# Side-chain swaps in a minibinder against a pentapeptide repeat protein

The target was a pentapeptide repeat-containing protein from Sphingobacteriaceae, possibly just one domain of it.

Target sequence: MKILFATDNVLELPFTTLIGSNLNGLNLHRAIFEGIDIHGATFINSDLRGAFMANANAAACDFGGASLITAYFMNALLNKANLQNTKAFFCNFNKADLSQANLNNADIHGADFTETTLLGTIMTCCNIDGVNFKDAVYDKFTVWPVEFDPISAGCIKID

Starting binder, 66 residues: MKSINEIQKEYYKKVLKKQEKSLKKLKERYKKVLKDPDSTEEEKKAFEKKIERYKEYLEELKEFNK

A model of the two together, with the target as the first chain:
Amino acid sequence: MKILFATDNVLELPFTTLIGSNLNGLNLHRAIFEGIDIHGATFINSDLRGAFMANANAAACDFGGASLITAYFMNALLNKANLQNTKAFFCNFNKADLSQANLNNADIHGADFTETTLLGTIMTCCNIDGVNFKDAVYDKFTVWPVEFDPISAGCIKID
Amino acid sequence: MKSINEIQKEYYKKVLKKQEKSLKKLKERYKKVLKDPDSTEEEKKAFEKKIERYKEYLEELKEFNK
């Protein structure tokens, strides 16, 4: 199995699929996962800066402690993903499905959350400054930081 | 039709410019706080910490093309 990079580098792996694979602690800077099904893979403490995951199925992935700086998750499935303790500043989550994902202690400074699905998402981030929440959708199970007002931030509550 | 390399570079440039503007505006607000005789030391310290954090985000962004 090959992982491609925007730098034209290639990482060869002895896997037949990335689904449920262990990609922990790897240098995946600007790696390309566009449109790939990687659900259940683990990226614990991996360097995913600038990784391109648009349209990927990353459901139930474990990104715990990873660096996601400027990573691109447009239209990605991230339902039930673990994003705890990530450096996710300037991440592009536009239109991503983050239902039931866990962002506890994630630093999402300046991230793009426009049009995200945040149903039941744990949003107790350590930094939520500068995030664009326009048209993000949440429900009564979504957990927000203390004193954060999602309606004022542009979120839409559904029942 | 843009390549993934182009999309990444364009997004990087966009967020870099956004963070530079945000830091500049934050420094301008801090200057006003320093001139205001009613400003507390807690308020001044909070601005200094936020400016330092915004500088750190900017430095992390610049390391992207390493």
């Amino acid at each position: 199995m090959k992982i491609l990079f925007a730098t034209d580098n290639v990482l060869e792996l002895p896997f037949t699929t990335l689904i449920g694979s262990n990609l922990n602690g790897l240098n995946l800077h600007r790696a390309i996962f566009e449109g790939i099904d990687i659900h259940g893979a683990t990226f614990i403490n991996s360097d995913l800066r600038g990784a391109f995951m648009a349209n990927a199925n990353a459901a139930a992935c474990d990104f715990g402690g990873a660096s996601l700086i400027t990573a691109y998750f447009m239209n990605a499935l991230l339902n039930k993903a673990n994003l705890q303790n990530t450096k996710a500043f300037f991440c592009n989550f536009n239109k991503a499905d983050l239902s039931q994902a866990n962002l506890n202690n994630a630093d999402i400074h300046g991230a793009d959350f426009t049009e995200t699905t945040l149903l039941g998402t744990i949003m107790t981030c350590c930094n939520i400054d500068g995030v664009n929440f326009k048209d993000a959708v949440y429900d009564k199970f979504t957990v927000w930081p203390v004193e954060f007002d999602p309606i004022s931030a542009g979120c839409i509550k559904i029942d | 039709m843009k390549s993934i390399n182009e999309i990444q570079k364009e997004y990087y440039k966009k967020v870099l410019k956004k963070q530079e503007k945000s830091l500049k505006k934050l420094k301008e607000r801090y200057k006003k706080v320093l001139k205001d005789p009613d400003s507390t030391e807690e308020e001044k310290k909070a601005f200094e910490k936020k400016i330092e954090r915004y500088k750190e985000y900017l430095e992390e962004l610049k390391e992207f093309n390493k």

The site was mostly loops, with target aromatics such as Phe52, Tyr72, Phe89 and Phe90 alongside charged residues such as Arg30 and Asp107. The binder met it with two helices. All structures and binding effects here were predicted, and none were measured. Each mutant was compared with the parent sequence, meaning the best design up to that point.

## p.Gln8Asn

Binder Gln8, in helix 1, packed against target Arg30 and hydrogen-bonded to it and to the Gly50 backbone. The predicted effect on affinity was strongly detrimental. Asn kept only the Gly50 bond, probably because its amide sits one carbon closer to the helix.

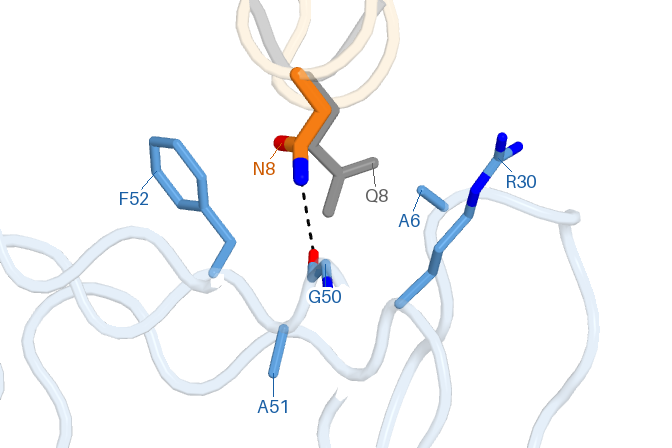
The p.Gln8Asn swap near target Arg30 and Gly50, with the old side chain gray, the new one orange and target residues blue. Here and below, any dashes link polar atoms that lie close in one sampled model; the description keeps to bonds found in a majority of the models.

## p.Asn5Pro and p.Lys50Met

Binder Asn5 hydrogen-bonded to target Arg30, while Lys50 in helix 2 formed a salt bridge with target Asp129. In this mutant, modelled recognition of the target was far poorer. No reliable pose emerged. Proline can disturb a helix and methionine cannot pair with a charge, so either could have been responsible.

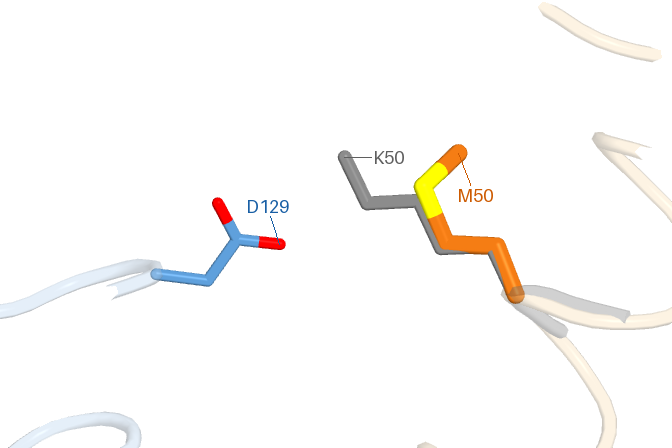
The p.Lys50Met swap near target Asp129, overlaid on the parent's pose.

## p.Ile7Trp

Binder Ile7, in helix 1, rested on target Phe52 and Tyr72. The computed effect on binding was detrimental. Trp kept both contacts and also reached target Met74, so the contacts did not explain the loss.

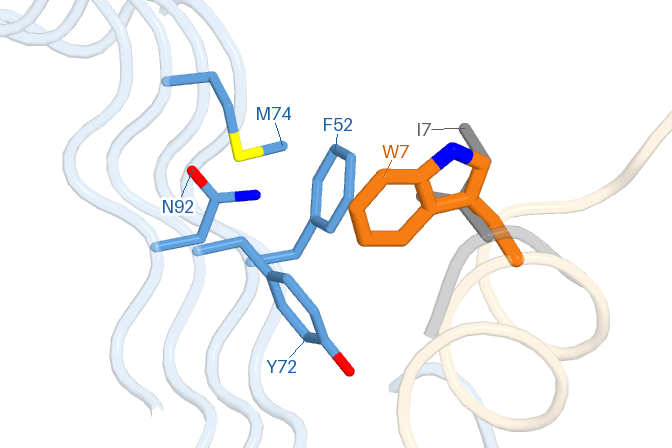
The p.Ile7Trp swap beside target Phe52, Tyr72 and Met74.

## p.Glu60Ser and p.Phe64Glu

Near the end of helix 2, binder Glu60 touched target Ile69 and Phe89 and paired with Lys87. Binder Phe64 lay against target Arg30 and Gly50, with a backbone hydrogen bond to His29. Together, the swaps gave a likely better binder, which became the parent sequence.

Ser60 retained only Phe89. Glu64, however, formed a salt bridge with target Arg30, hydrogen-bonded to His29 and Thr70, and packed against Arg49. Binder Gln8 also traded its packing on target Arg30 for Tyr72. A carboxylate plausibly suited this arginine-flanked patch, though neither swap was tested alone.

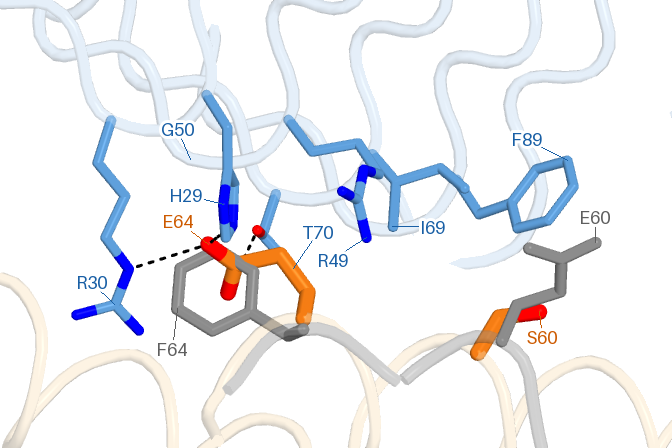
The p.Glu60Ser and p.Phe64Glu swaps among target His29, Arg30, Arg49, Thr70 and Phe89.

## p.Val15Asn and p.Glu59Lys

Binder Val15, in helix 1, packed against target Phe90, while Glu59 in helix 2 had no persistent contact. The expected effect on affinity was severely detrimental. The complex could not be placed with confidence. A polar amide may have been a poor partner for the ring, but the charge reversal could also have mattered.

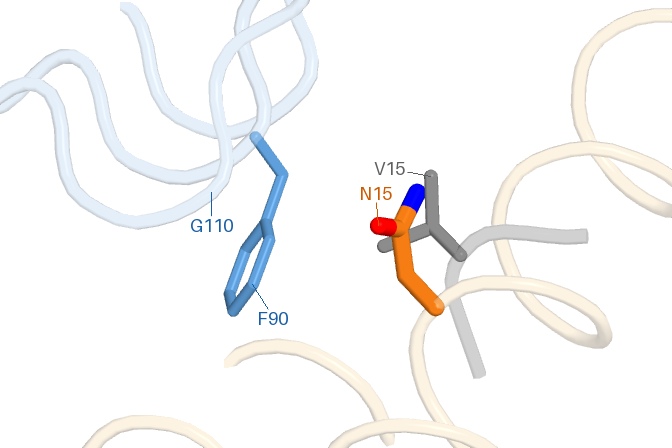
The p.Val15Asn swap next to target Phe90 and Gly110.

## p.Gln19His

Binder Gln19, further along helix 1, touched target Phe90 and hydrogen-bonded to His109. Predicted recognition of the target was intact, at about the parent's level, and the swap was not kept. His preserved both interactions and added packing on His109, apparently standing in as a polar group of similar reach.

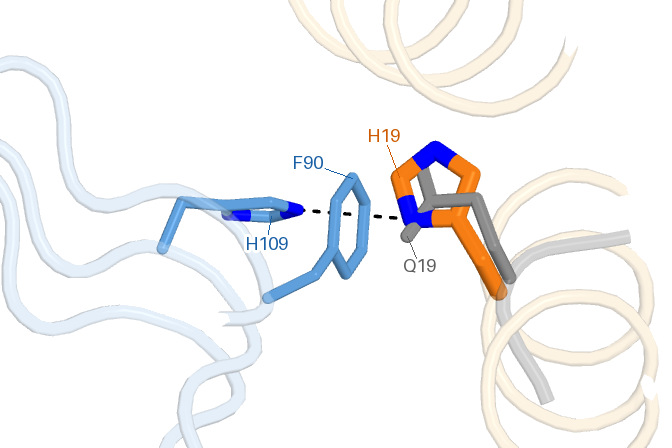
The p.Gln19His swap beside target Phe90 and His109.

## p.Asn5Lys and p.Glu63Arg

In this parent, binder Asn5 only grazed target Ala6, and Glu63 in helix 2 had no stable partner. The modelled effect on binding was highly detrimental. Neither new side chain found a lasting contact, and the pose shifted, separating binder Val15 from target Phe90. Added positive charge near the target's arginines may have contributed.

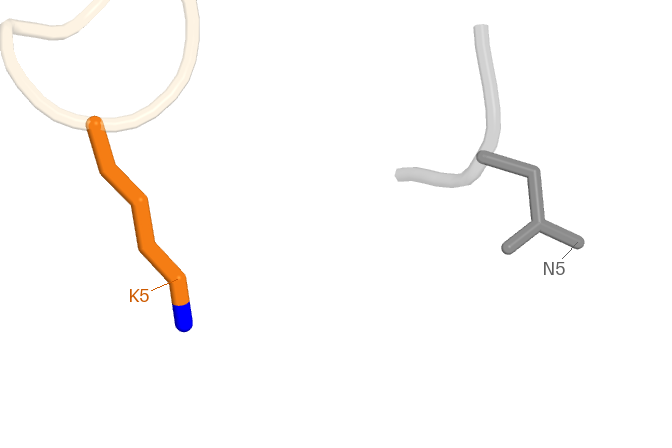
The p.Asn5Lys swap with the two binders overlaid and no target residue close enough to draw.

## p.Val15Gln

Binder Val15 had target Phe90 as its only partner. With Gln there, the design was likely a much poorer binder. Gln still touched the ring, but binder Ser60 lost target Phe89 as other contacts rearranged. As with Asn, the likely problem was a polar group where a compact hydrophobe fitted.

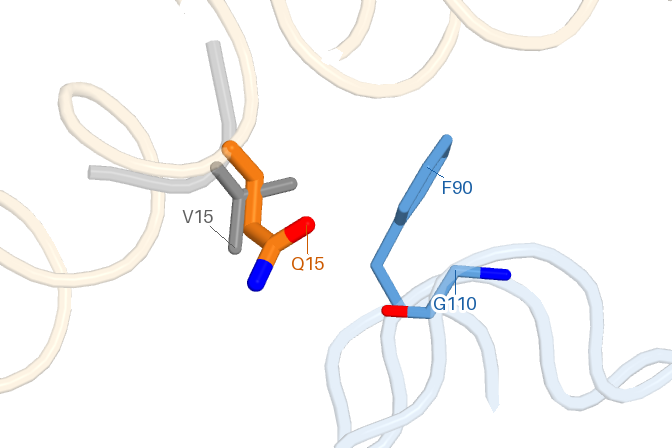
The p.Val15Gln swap next to target Phe90 and Gly110.

## p.Tyr11Glu

Binder Tyr11, in helix 1, packed against target Tyr72 and Asn92 and hydrogen-bonded to the Phe90 backbone. The computed effect on affinity was strongly detrimental. No dependable pose remained. Glu lacks the ring and cannot donate a hydrogen bond when charged, so it presumably filled neither role.

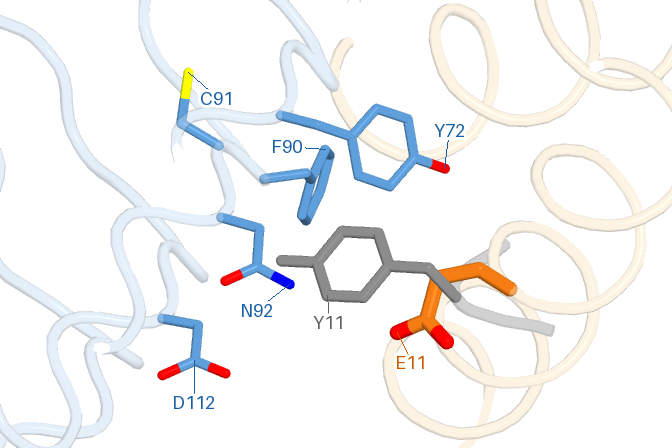
The p.Tyr11Glu swap among target Tyr72, Phe90, Asn92 and Asp112.

## p.Leu61Met

Binder Leu61 packed against target Phe90 from helix 2. In the Met mutant, predicted recognition was much poorer. The ring contact survived, though binder Glu64 lost its bond to target Thr70. So small a change hardly explained the drop; perhaps branched Leu fitted better than flexible Met.

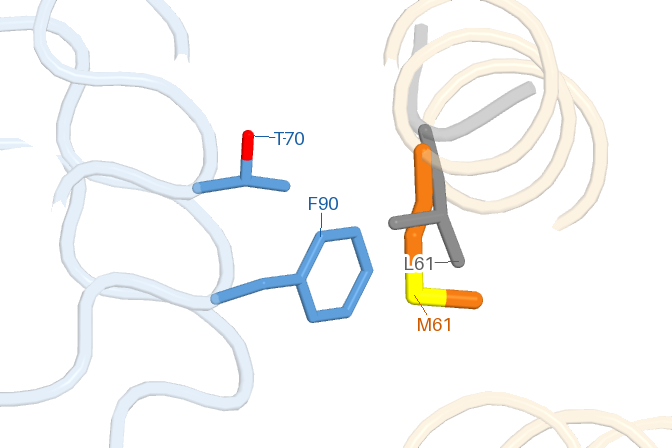
The p.Leu61Met swap near target Thr70 and Phe90.

## p.Tyr57Phe and p.Glu64Gln

Binder Tyr57, in helix 2, lay against target Phe89, Phe90, Asp107 and His109, and hydrogen-bonded to Asp107 and Asn127. Binder Glu64 held the patch around target Arg30. The expected effect on binding was very unfavorable. The model found no convincing pose. Losing a hydroxyl and a charge probably weakened two anchors, although their shares could not be separated.

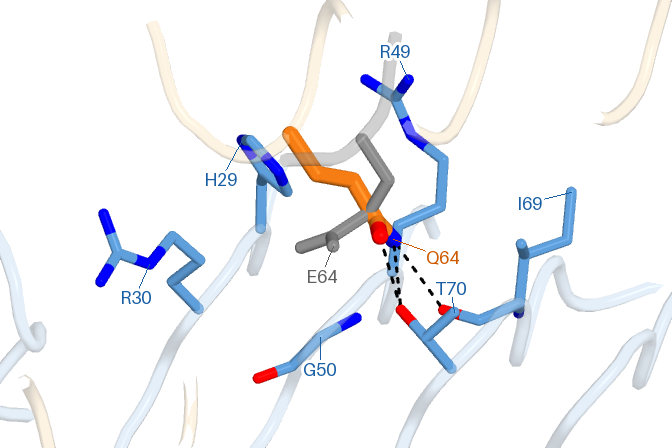
The p.Glu64Gln swap among target His29, Arg30, Arg49 and Thr70.

## p.Ile4Thr and p.Tyr57Phe

Binder Ile4, early in helix 1, packed against target Ile32 and Phe52, while Tyr57 bonded to target Asp107 and Asn127. This pair likely made a far poorer binder. Phe57 kept its aromatic neighbors but lost both hydrogen bonds, a plausible cause. Thr4 kept its contacts, yet offered less hydrophobic surface and could have shared the blame.

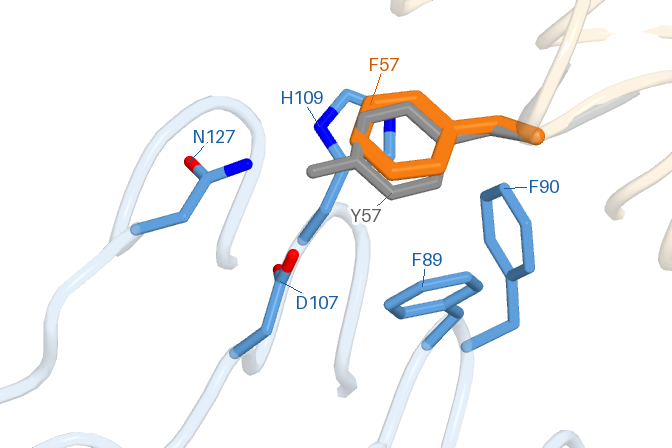
The p.Tyr57Phe swap among target Phe89, Phe90, Asp107, His109 and Asn127.

## p.Gln8Asn and p.Asn65Met

Binder Gln8 now bonded to the target's Gly50 backbone and to Tyr72, and packed against Phe52 and Tyr72. Binder Asn65, at the end of helix 2, brushed target Arg30. The modelled effect on affinity was heavily detrimental. Asn8 held only Tyr72, Met65 found no steady partner, and binder Ile4, Ile7 and Tyr11 each lost a packing contact. This again suggested that Asn was too short, though Met65 was not cleared.

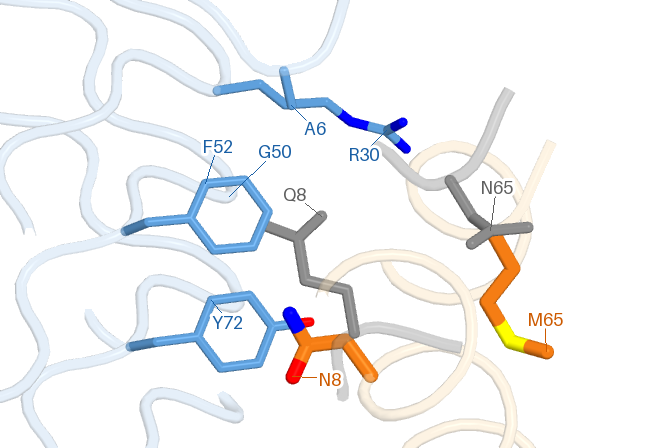
The p.Gln8Asn and p.Asn65Met swaps near target Arg30, Gly50, Phe52 and Tyr72.

## p.Gln19Tyr

Binder Gln19 contacted both Phe90 and His109 on the target. With Tyr in its place, computed recognition was far poorer. No trustworthy pose was found. Since His had been tolerated, the larger ring may simply have needed too much room.

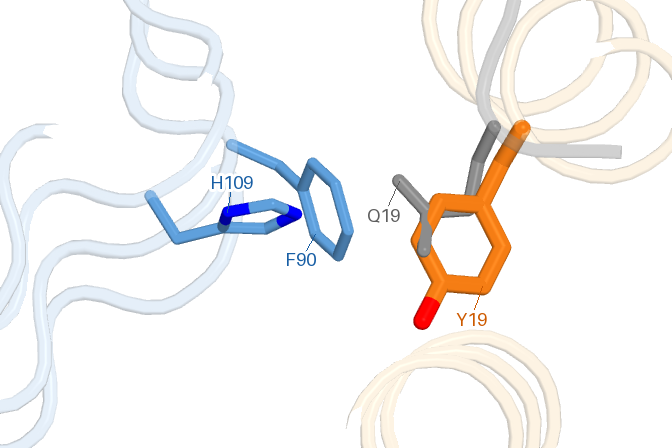
The p.Gln19Tyr swap beside target Phe90 and His109.

## p.Tyr11Phe

Binder Tyr11 combined packing on target Tyr72 and Asn92 with a bond to the Phe90 backbone. The predicted effect of Phe on binding was severely detrimental. Removing just the hydroxyl left no well-defined pose, suggesting that this hydrogen bond helped position the binder.

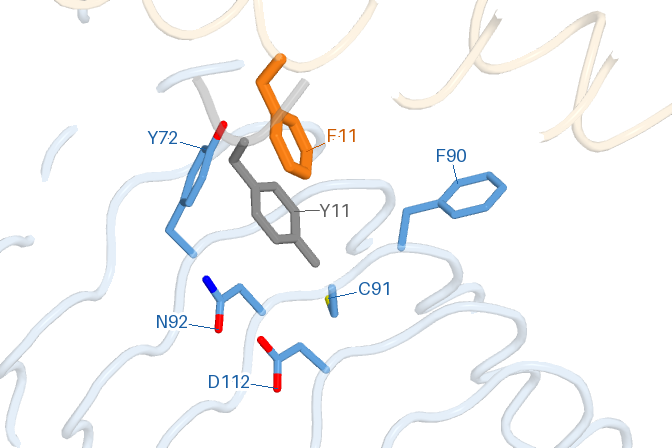
The p.Tyr11Phe swap among target Tyr72, Phe90 and Asn92.

## p.Tyr11His and p.Tyr57Arg

These binder tyrosines bonded to the target's Phe90 backbone and to Asp107 and Asn127, respectively. Replacing both gave what was likely a much poorer binder. His11 kept the backbone bond and bonded to target Tyr72, but lost Asn92. Arg57 formed a salt bridge with target Asp107, but lost Asn127. At one or both positions, tyrosine's shape apparently mattered as well as its polarity.

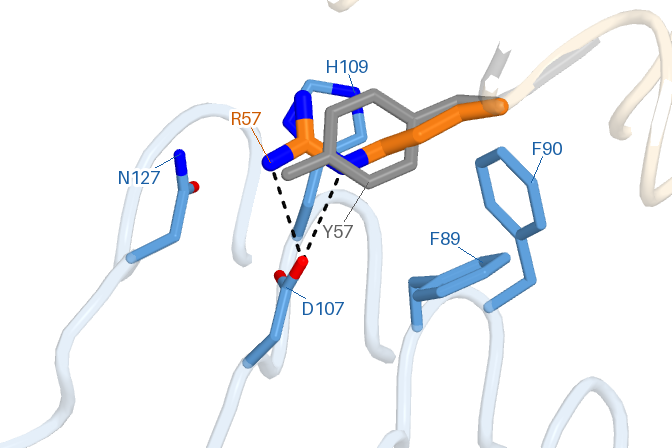
The p.Tyr57Arg swap among target Phe89, Phe90, Asp107, His109 and Asn127.

## p.Asn5Lys

Binder Asn5 made only glancing contact with target Ala6. The expected effect on affinity was beneficial, and this mutant became the parent sequence. Lys formed a salt bridge with Asp8 on a target strand, probably thanks to its length and charge. Binder Glu64 also gained packing on target His29. The earlier loss with this swap therefore pointed to p.Glu63Arg, alone or in combination.

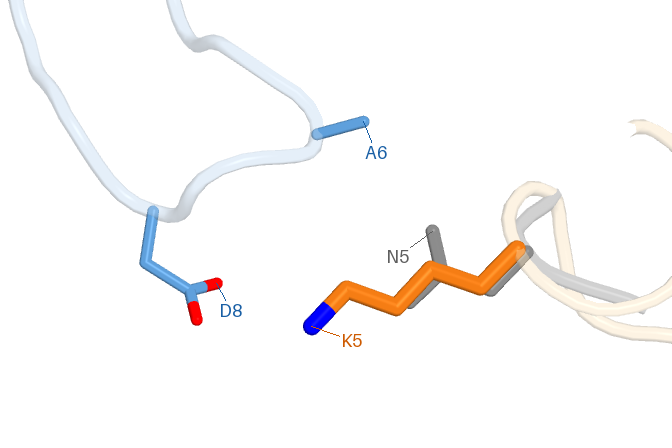
The p.Asn5Lys swap near target Ala6 and Asp8.

## p.Gln8Asn and p.Gln19His

Binder Gln8 linked target Gly50 and Tyr72, while Gln19 met target Phe90 and His109. Modelled recognition in this mutant was much poorer. Its pose was unresolved. Asn8 was the likelier cause, since in earlier parents it had been harmful alone and His19 had been neutral.

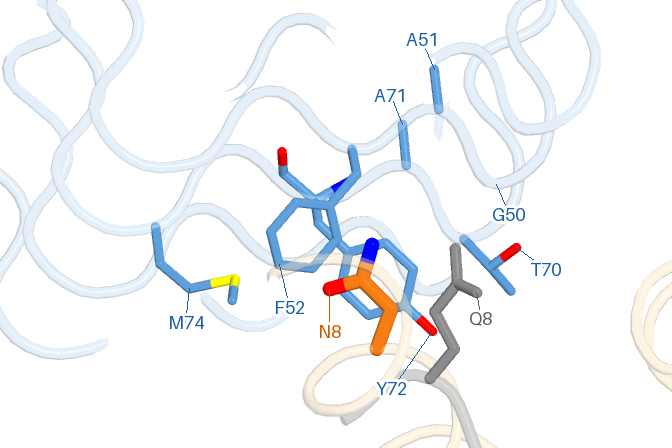
The p.Gln8Asn swap near target Gly50, Phe52 and Tyr72, overlaid on the parent's pose.

## p.Ile4Leu and p.Gln19His

Binder Ile4 rested on target Ile32 and Phe52, and Gln19 hydrogen-bonded to target His109. The computed effect on binding was strongly detrimental. Leu4 kept both partners, but binder Ile7 lost target Phe52, His19 packed without the hydrogen bond, and Glu64 lost its bond to target Thr70. Leucine's different branching may have nudged the helix, though it was never tested alone.

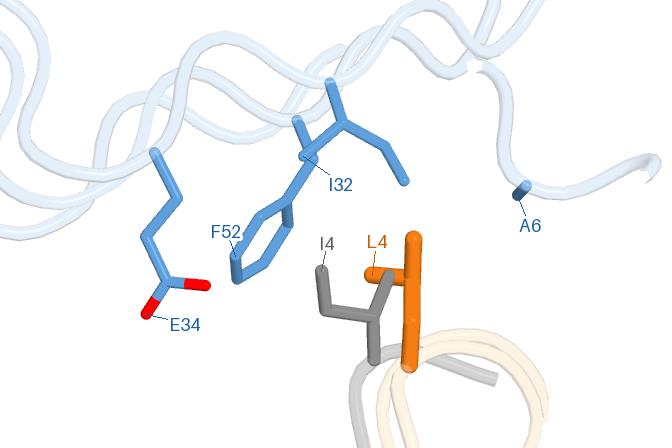
The p.Ile4Leu swap beside target Ile32 and Phe52.

## The final design

The best design carried p.Asn5Lys, p.Glu60Ser and p.Phe64Glu. It was predicted to bind better than the starting design, with a confidently modelled interface.

Final sequence: MKSIKEIQKEYYKKVLKKQEKSLKKLKERYKKVLKDPDSTEEEKKAFEKKIERYKEYLESLKEENK

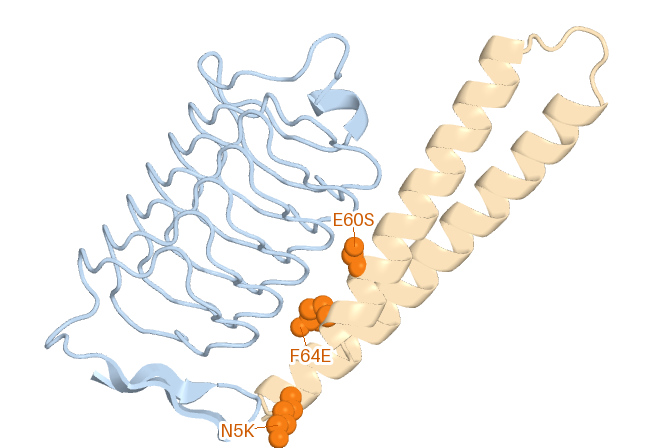
The final complex, with the target pale blue, the binder pale orange and the side chains that differ from the start as orange spheres.

## What this target wants from a binder

The predictions favored a close fit around target Phe90, built from binder Val15, Leu61, Tyr11 and Tyr57. The first two supplied branched hydrophobic surface, while the tyrosines added hydrogen bonds to the target's Phe90 backbone and to Asp107 and Asn127. The evidence for needing the hydroxyl was direct at Tyr11, but came only from double mutants at Tyr57.

Along helix 1, the models preferred Ile at binder positions 4 and 7 against target Phe52, the reach of Gln at 8, and Gln at 19, where His was tolerated alone. At the edges, they favored complementary charges: binder Lys5 against target Asp8, and binder Glu64, introduced together with Ser60, against target Arg30.

The predictions argued against shortening binder position 8, putting polar groups at 15, Met at 61, Trp at 7 or Tyr at 19, and probably Arg at 63. Even conservative swaps around target Phe90 were predicted to be costly.